# Editing a minibinder against bacterial protein RnfH

Target, protein RnfH: MISIIIAYSTPEKQVEIPLTVEESCTLVVAVKRSGILQQFPEINLSQAIVGIHNKRTALDAGLRDGDRIEIYRPLTMDPKQARLLRAKRGKIRRMVRGEAG

Starting binder: SDPPNYELLAVKNVFITLKDKKYFLQINVYRDPDGELFGLGIIELKDGYIGFEVPLDENGEPKPLSEKQKEKIEKVIAQ

Here is the predicted structure of the unmutated complex.
Amino acid sequence: MISIIIAYSTPEKQVEIPLTVEESCTLVVAVKRSGILQQFPEINLSQAIVGIHNKRTALDAGLRDGDRIEIYRPLTMDPKQARLLRAKRGKIRRMVRGEAG
Amino acid sequence: SDPPNYELLAVKNVFITLKDKKYFLQINVYRDPDGELFGLGIIELKDGYIGFEVPLDENGEPKPLSEKQKEKIEKVIAQ
Repeated sequence: MISIIIAYSTPEKQVEIPLTVEESCTLVVAVKRSGILQQFPEINLSQAIVGIHNKRTALDAGLRDGDRIEIYRPLTMDPKQARLLRAKRGKIRRMVRGEAG
Repeated sequence: SDPPNYELLAVKNVFITLKDKKYFLQINVYRDPDGELFGLGIIELKDGYIGFEVPLDENGEPKPLSEKQKEKIEKVIAQ
């Protein structure tokens, strides 16, 4: 058995769920077992970004004792916007709210 | 067209304080098509987002925002 944490953070909500699982448990199984998807139905795991220790991690990844699994909202810029910011270093871009990344 | 192969490598969430207010900063670290790392900072606001480049250290880790960069961000938020 290993001890892990499932975390989900937004500006309005910061949640950590401690969980004890078998050593063979995968990331996706741990997330589903934690109940976090029921508590936060806005999480779509097929589109979510998930990581361990700030590094993006596959859903079928194995776990280690003390791992903190974090579910990130898919806040991204499209590649065109990223290139523009990079070309104009120091610029801060304000964008209207949208689901498109 | 654009060959938009920015590969998302890492994400970090951190609260930052800008002039008496706490903001939620998400930092995405991408690899660009040339293999260079690019840090993208995103602050979600009630009516939208702001985006800016976050400098990375030699290990590809986000550096703390400078006071000058924080001031620029504050001014854009206030608009």

All structures here were computed rather than measured, so every effect on binding is a prediction.

## 1. Asn13Pro, Tyr49Phe and Val76Leu

For these edits, the model expected binding to rise over the starting design. The binder shifted on the target. Its Asn13 had hydrogen-bonded to target Glu70 and touched Tyr72, whereas Pro13 lay against target Ile49 and Arg56. Binder Phe49 traded contact with target Leu75 and Arg97 for Gln81 and Met95, and the longer Leu76 reached target Arg93 as well as Ile92 and Arg94. Added nonpolar packing may have helped, but no edit could be credited alone. All three were carried forward.

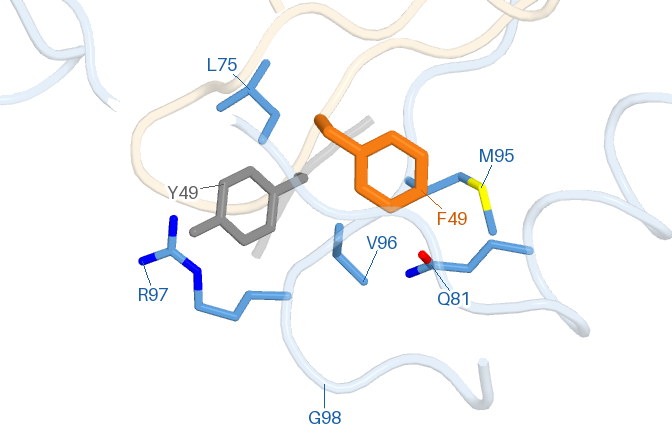
Tyr49Phe near target Leu75, Gln81, Met95 and Arg97, with the old side chain gray, the new one orange and target residues blue. Dashes in these pictures mark polar contacts in a single prediction; the discussion ignores those that don't recur across predictions.

## 2. Asp32Asn, Glu44Asp and Glu53Asp

Once these edits were introduced, the predicted interaction weakened relative to the best design so far. Neutralizing binder Asp32 removed its salt bridge to target Arg86. The shorter binder Asp44 paired with target Arg97 instead of Arg73, and binder Asp53 kept a bridge to target Arg86 but lost the one to Arg89. This arginine-rich surface probably favored acids with enough reach. The edits were discarded.

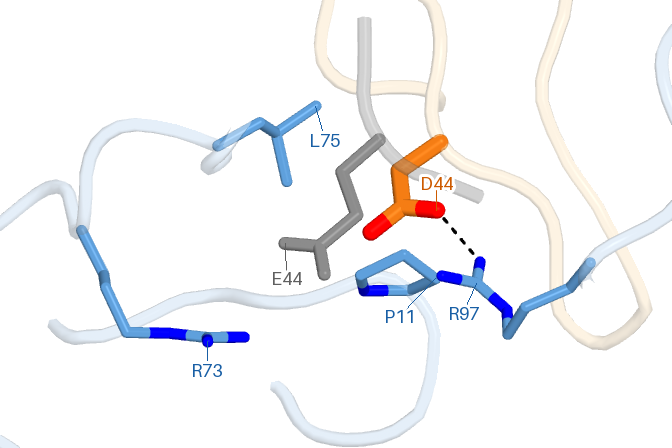
Glu44Asp near target Pro11, Arg73, Leu75 and Arg97.

## 3. Phe15Tyr, Leu25Met and Ile42Ala

These edits appeared highly beneficial to predicted binding. On the binder's first strand, Phe15 had rested against target Asn54 and Tyr72. Tyr15 instead lay along target Pro11, Lys13 and Gln14 and hydrogen-bonded to the backbone of Thr10, Lys13 and Gln14, which its added hydroxyl made possible.

Binder Ala42 touched target Thr76 where isoleucine had met Leu75 and Met77, while binder position 25 made no lasting contact before or after. Binder Leu9 also gained backbone pairing with target Arg56. The tyrosine offered the most obvious explanation, though it was not isolated here. All three edits were kept.

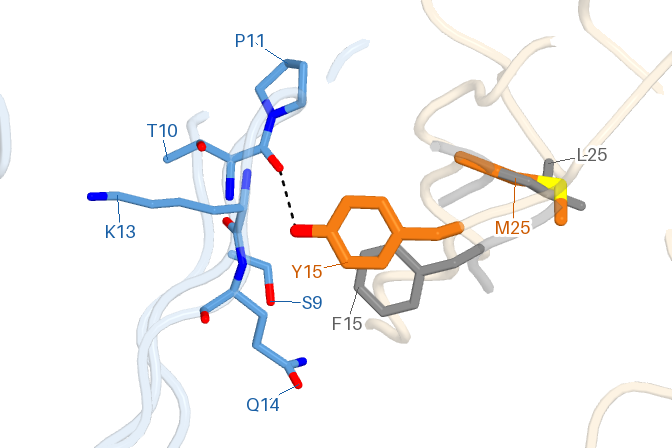
Phe15Tyr and Leu25Met with target Thr10, Pro11, Lys13 and Gln14, the old binder laid onto the new pose.

## 4. Val11Ile, Tyr15Phe and Phe49Tyr

The modeled complex suggested that this variant bound more loosely than the best design so far. Without the hydroxyl, binder Phe15 lost the backbone hydrogen bonds and returned to target Asn54 and Tyr72. Binder Ile11 bonded to target Arg56, giving up valine's bonds to Asn54 and Tyr72. Binder Tyr49 gained a hydrogen bond to target Gln81, which apparently did not offset the disturbed first strand. Nothing was retained.

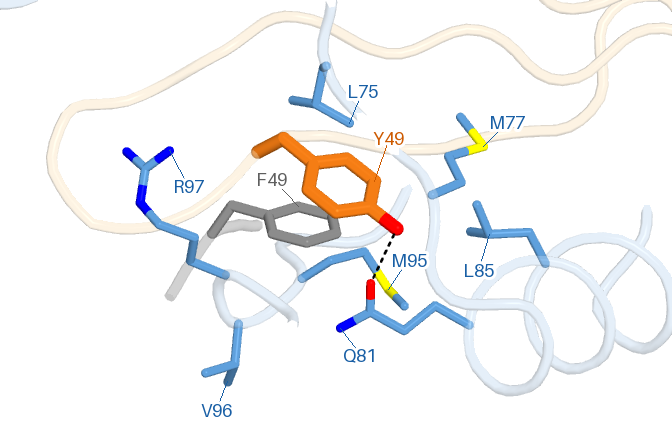
Phe49Tyr near target Met77, Gln81, Met95 and Arg97.

## 5. Tyr15Leu, Lys22Trp and Gln26Leu

Taken together, these edits appeared to disfavor predicted binding strongly. Binder Leu15 replaced the tyrosine's network with a backbone bond to target Asn54. Binder Leu26, lacking an amide, lost glutamine's bond to the target Thr76 backbone and settled against Ile49, Tyr72 and Pro74. Binder Trp22 covered target Tyr8, Ser9, Gln14 and Glu16, where lysine had only grazed Pro11 and Glu12. This extra surface seemingly could not replace the lost hydrogen bonds, including the backbone pairing of binder Leu9 and Val11. The variant was dropped.

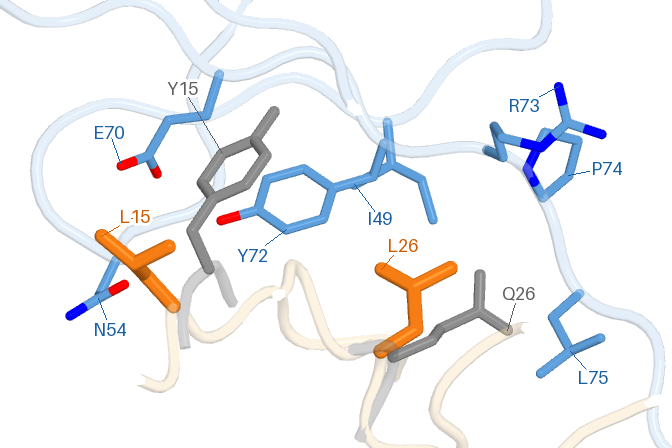
Gln26Leu and Tyr15Leu with target Ile49, Asn54, Tyr72 and Pro74, the old binder laid onto the new pose.

## 6. Asn5Pro, Lys12Ile and Pro13Lys

For this variant, the model expected binding to fall sharply. Binder Pro5 lost asparagine's hydrogen bond to target Arg83, while binder Ile12 still touched target Asn54. Binder Pro13 had by now come to sit against target Ser9, Glu70 and Tyr72, and its lysine replacement formed a salt bridge with Glu70. Yet binder Tyr15 lost its bonds to target Lys13 and Gln14. The rigid proline may have helped position that tyrosine. The edits were discarded.

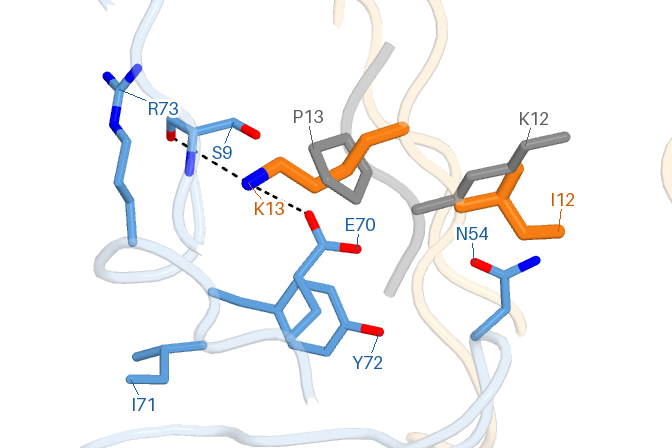
Pro13Lys and Lys12Ile near target Ser9, Asn54, Glu70 and Tyr72.

## 7. Ser66Thr

With Ser66Thr in place, the predicted interaction persisted essentially unaltered. Neither side chain at this binder loop position made lasting contact with the target, so the added methyl group had little to act on. Serine stayed.

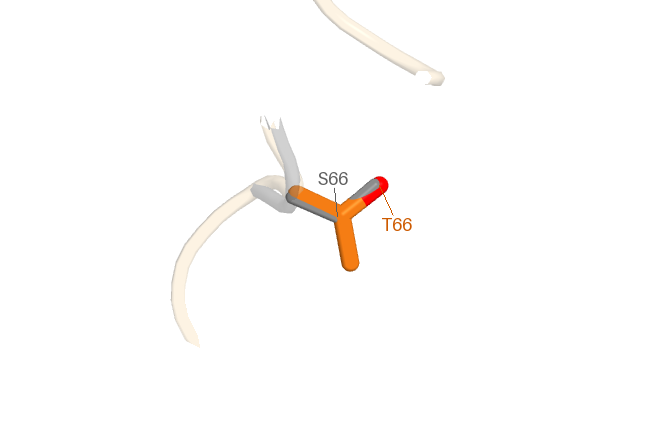
Ser66Thr, with no target residue close enough to be drawn.

## 8. Ala42Ile, Glu44Gln and Leu45Ala

These edits appeared severely detrimental to predicted binding, and the model could no longer place the binder reliably. All lay on the binder's third strand, where Ala42 had touched target Thr76, Glu44 had formed salt bridges with target Arg73 and Arg97, and the Leu45 backbone had bonded to Arg97. Glutamine could not supply that charge, a plausible cost. Isoleucine had been accommodated at position 42 earlier, so its bulk alone was an unlikely explanation. None was kept.

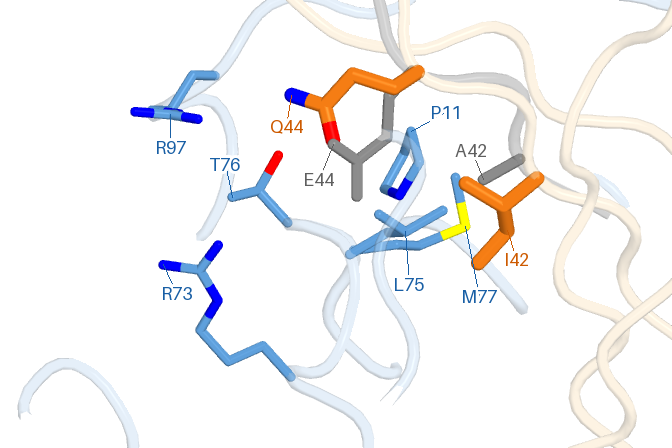
Glu44Gln and Ala42Ile near target Arg73, Leu75, Thr76 and Arg97.

## 9. Phe49Tyr, Leu76Val and Ala78Asn

The modeled complex suggested that these edits left binding about level with the best design so far. Binder Tyr49 preserved phenylalanine's packing and added a hydrogen bond to target Gln81. Binder Val76 still touched target Ile92 but lost Arg93, and binder Asn78 brushed target Arg94, which alanine had not steadily reached. Since two edits from variant 1 were reversed without evident cost, neither seemed essential at this stage. The variant was not adopted.

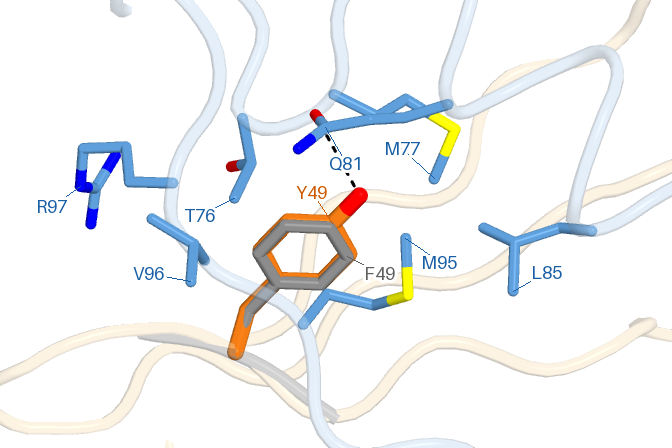
Phe49Tyr near target Thr76, Met77, Gln81 and Met95.

## 10. Pro13Ala, Tyr15Phe and Ala42Val

As a set, these edits appeared to weigh heavily against predicted binding. Binder Ala13 left target Ser9, Glu70 and Tyr72 and only skimmed Ile49 and Arg56. Binder Phe15 again moved to target Asn54 and Tyr72, and binder Val42 met target Leu75 and Met77 instead of Thr76. Binder Leu9 and Val11 lost their backbone pairing. The contacts resembled those before variant 3, suggesting that its favorable arrangement had been undone. The edits were dropped.

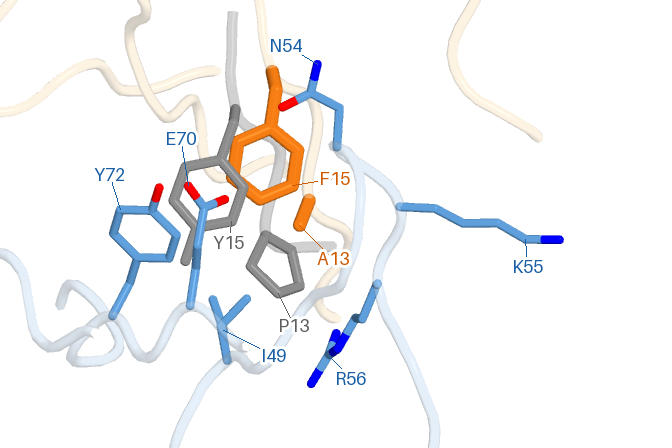
Tyr15Phe and Pro13Ala with target Ile49, Asn54, Arg56 and Tyr72, the old binder laid onto the new pose.

## 11. Lys72Glu

For Lys72Glu, the model expected binding to hold. Both side chains on the binder's helix leaned against target Ile92. That contact probably relied on their methylene groups rather than their charges. Lysine stayed.

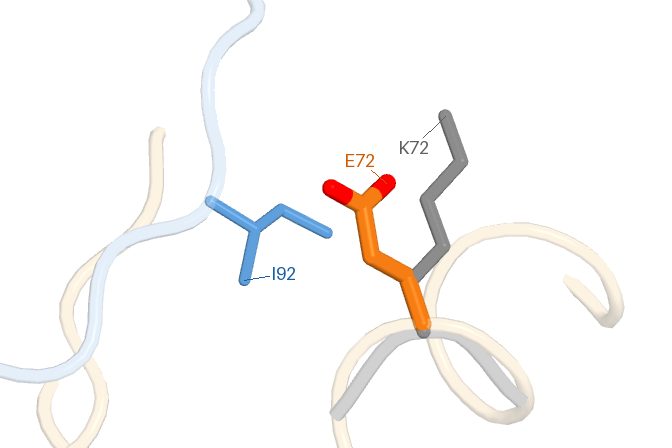
Lys72Glu beside target Ile92.

## 12. Pro33Glu

Once Pro33Glu was introduced, the predicted interaction strengthened. The binder's loop proline had made no lasting contact, whereas glutamate formed a salt bridge with Arg83 on the target's helix. That arginine also exchanged a hydrogen bond with binder Asn5 for one with the binder Pro4 backbone. The new charge pairing likely explained the gain, even though binder Glu53 lost its bridge to target Arg86. The edit was carried forward.

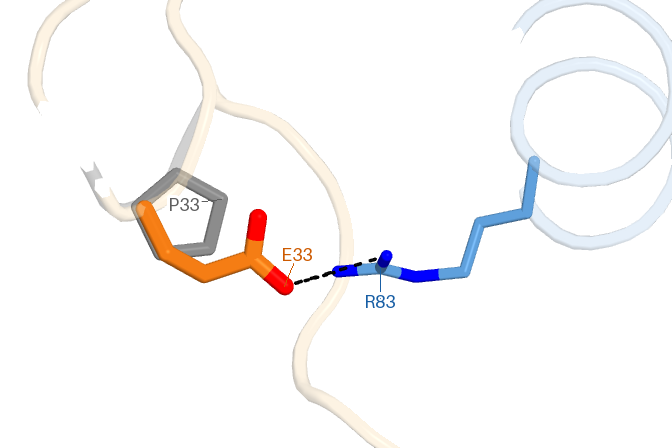
Pro33Glu beside target Arg83.

## 13. Lys72Glu

Retested alongside Glu33, Lys72Glu appeared inconsequential for predicted binding. Like lysine, the glutamate simply touched target Ile92. Salt bridges appeared elsewhere, from binder Glu36 and Glu53 to target Arg89 and Arg86 respectively, but brought no clear benefit. Lysine again stayed.

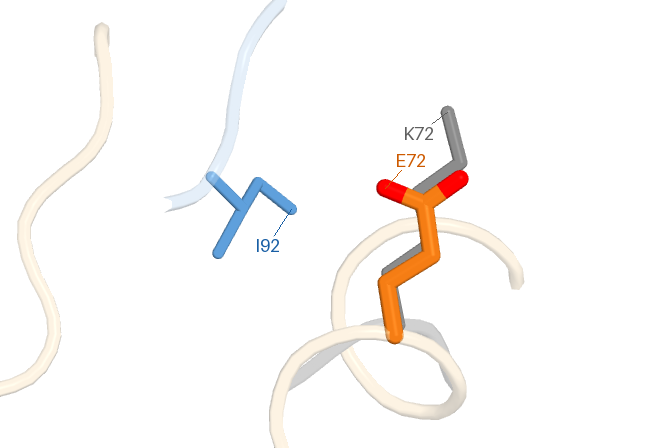
Lys72Glu next to target Ile92.

## 14. Asn28Leu

The modeled complex suggested that Asn28Leu did not appreciably change binding relative to the best design so far. On the binder's second strand, asparagine had only grazed target Leu75, while leucine nestled against Leu75 and Met77. Binder Leu8 meanwhile lost contact with that target leucine, so one nonpolar contact may merely have replaced another. The edit was not kept.

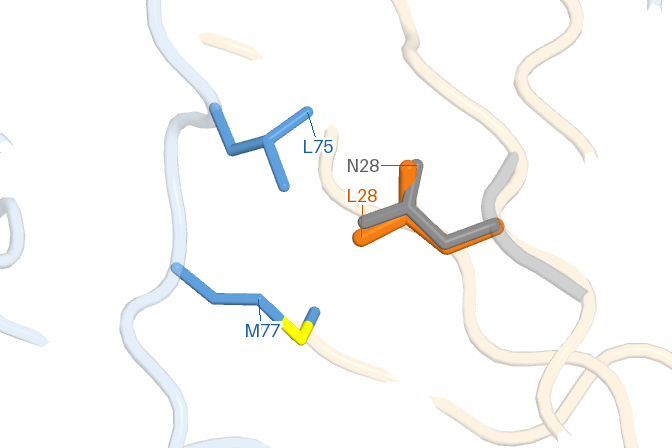
Asn28Leu near target Leu75 and Met77.

## 15. Leu8Val, Gln26Met and Gly41Pro

Together, these edits appeared strongly unfavorable to predicted binding, leaving no trustworthy model of the complex. Binder Leu8 had contacted target Ile49 and Leu75, Gln26 had hydrogen-bonded to target Arg73 and Thr76, and Gly41 had lain lightly against target Met77. Valine shortened the first side chain, methionine removed the amide, and proline may have distorted the binder's third strand. Their effects could not be separated, and all were discarded.

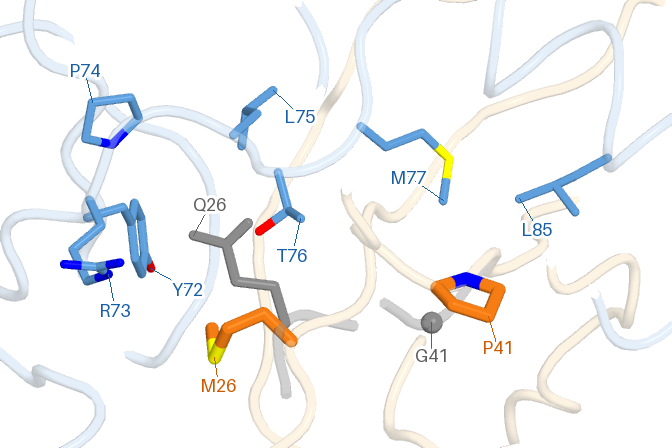
Gln26Met and Gly41Pro with target Arg73, Leu75, Thr76 and Met77, the variant laid onto the earlier design's pose.

## 16. Tyr15Asn

For Tyr15Asn, the model expected binding to drop steeply. Binder Tyr15 had bonded to the backbone of target Thr10, Lys13 and Gln14, but asparagine made no lasting contact. Binder Phe24 also lost target Ser9 and Thr10. This single edit suggested that polarity was insufficient without the ring's reach and packing. Tyrosine stayed.

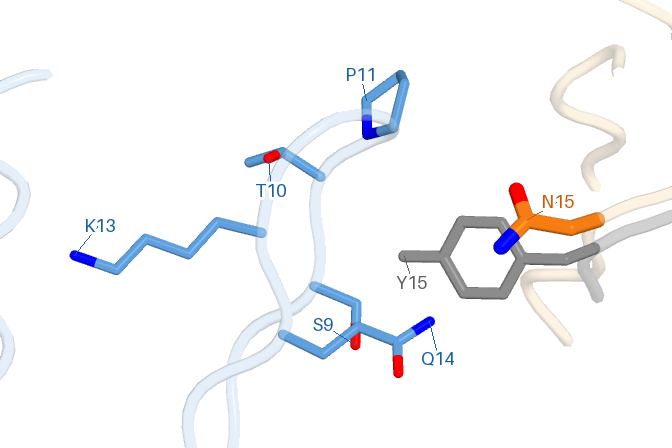
Tyr15Asn near target Thr10, Pro11, Lys13 and Gln14.

## The final design

Variant 12 was the overall best and was predicted to bind far better than the start. It carried Asn13Pro, Phe15Tyr, Leu25Met, Pro33Glu, Ile42Ala, Tyr49Phe and Val76Leu.

Final binder: SDPPNYELLAVKPVYITLKDKKYFMQINVYRDEDGELFGLGAIELKDGFIGFEVPLDENGEPKPLSEKQKEKIEKLIAQ

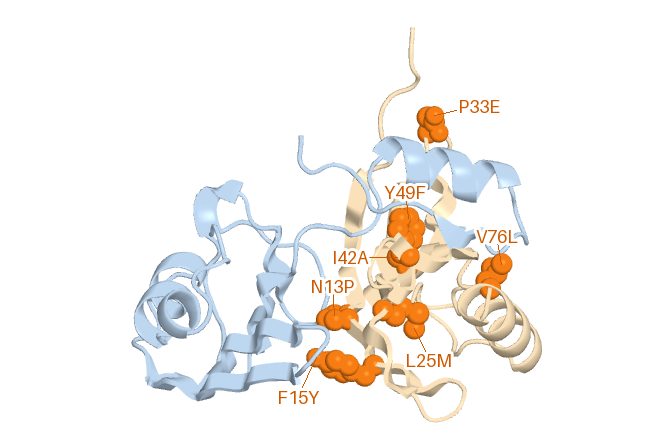
The whole final complex, with the target pale blue, the binder pale orange and side chains that differ from the start as orange spheres.

## What the target wants

The predictions favored tyrosine at binder position 15, its ring against target Pro11 and its hydroxyl reaching the nearby backbone. Every variant that replaced it fared worse, although only asparagine was tested alone. They also favored acids facing target arginines: binder Glu33 at Arg83 and, on evidence from combined edits, Asp32 at Arg86 and Glu44 at Arg73.

Grouped edits likewise pointed to keeping binder Pro13, a small Ala42 and the amide of Gln26. The favored pose paired the backbones of binder Leu9, Val11, Phe49 and Gly51 with target Arg56, Asn54, Met95 and Arg93, respectively. Either phenylalanine or tyrosine suited binder position 49, and either leucine or valine suited position 76 against target Ile92, while the edits at 28, 66 and 72 made little difference.

The predictions argued against shortening or neutralizing the interface acids, placing proline at binder position 41, or trading hydrogen bonds to the target's backbone for nonpolar bulk, though each of these was tried only alongside other edits.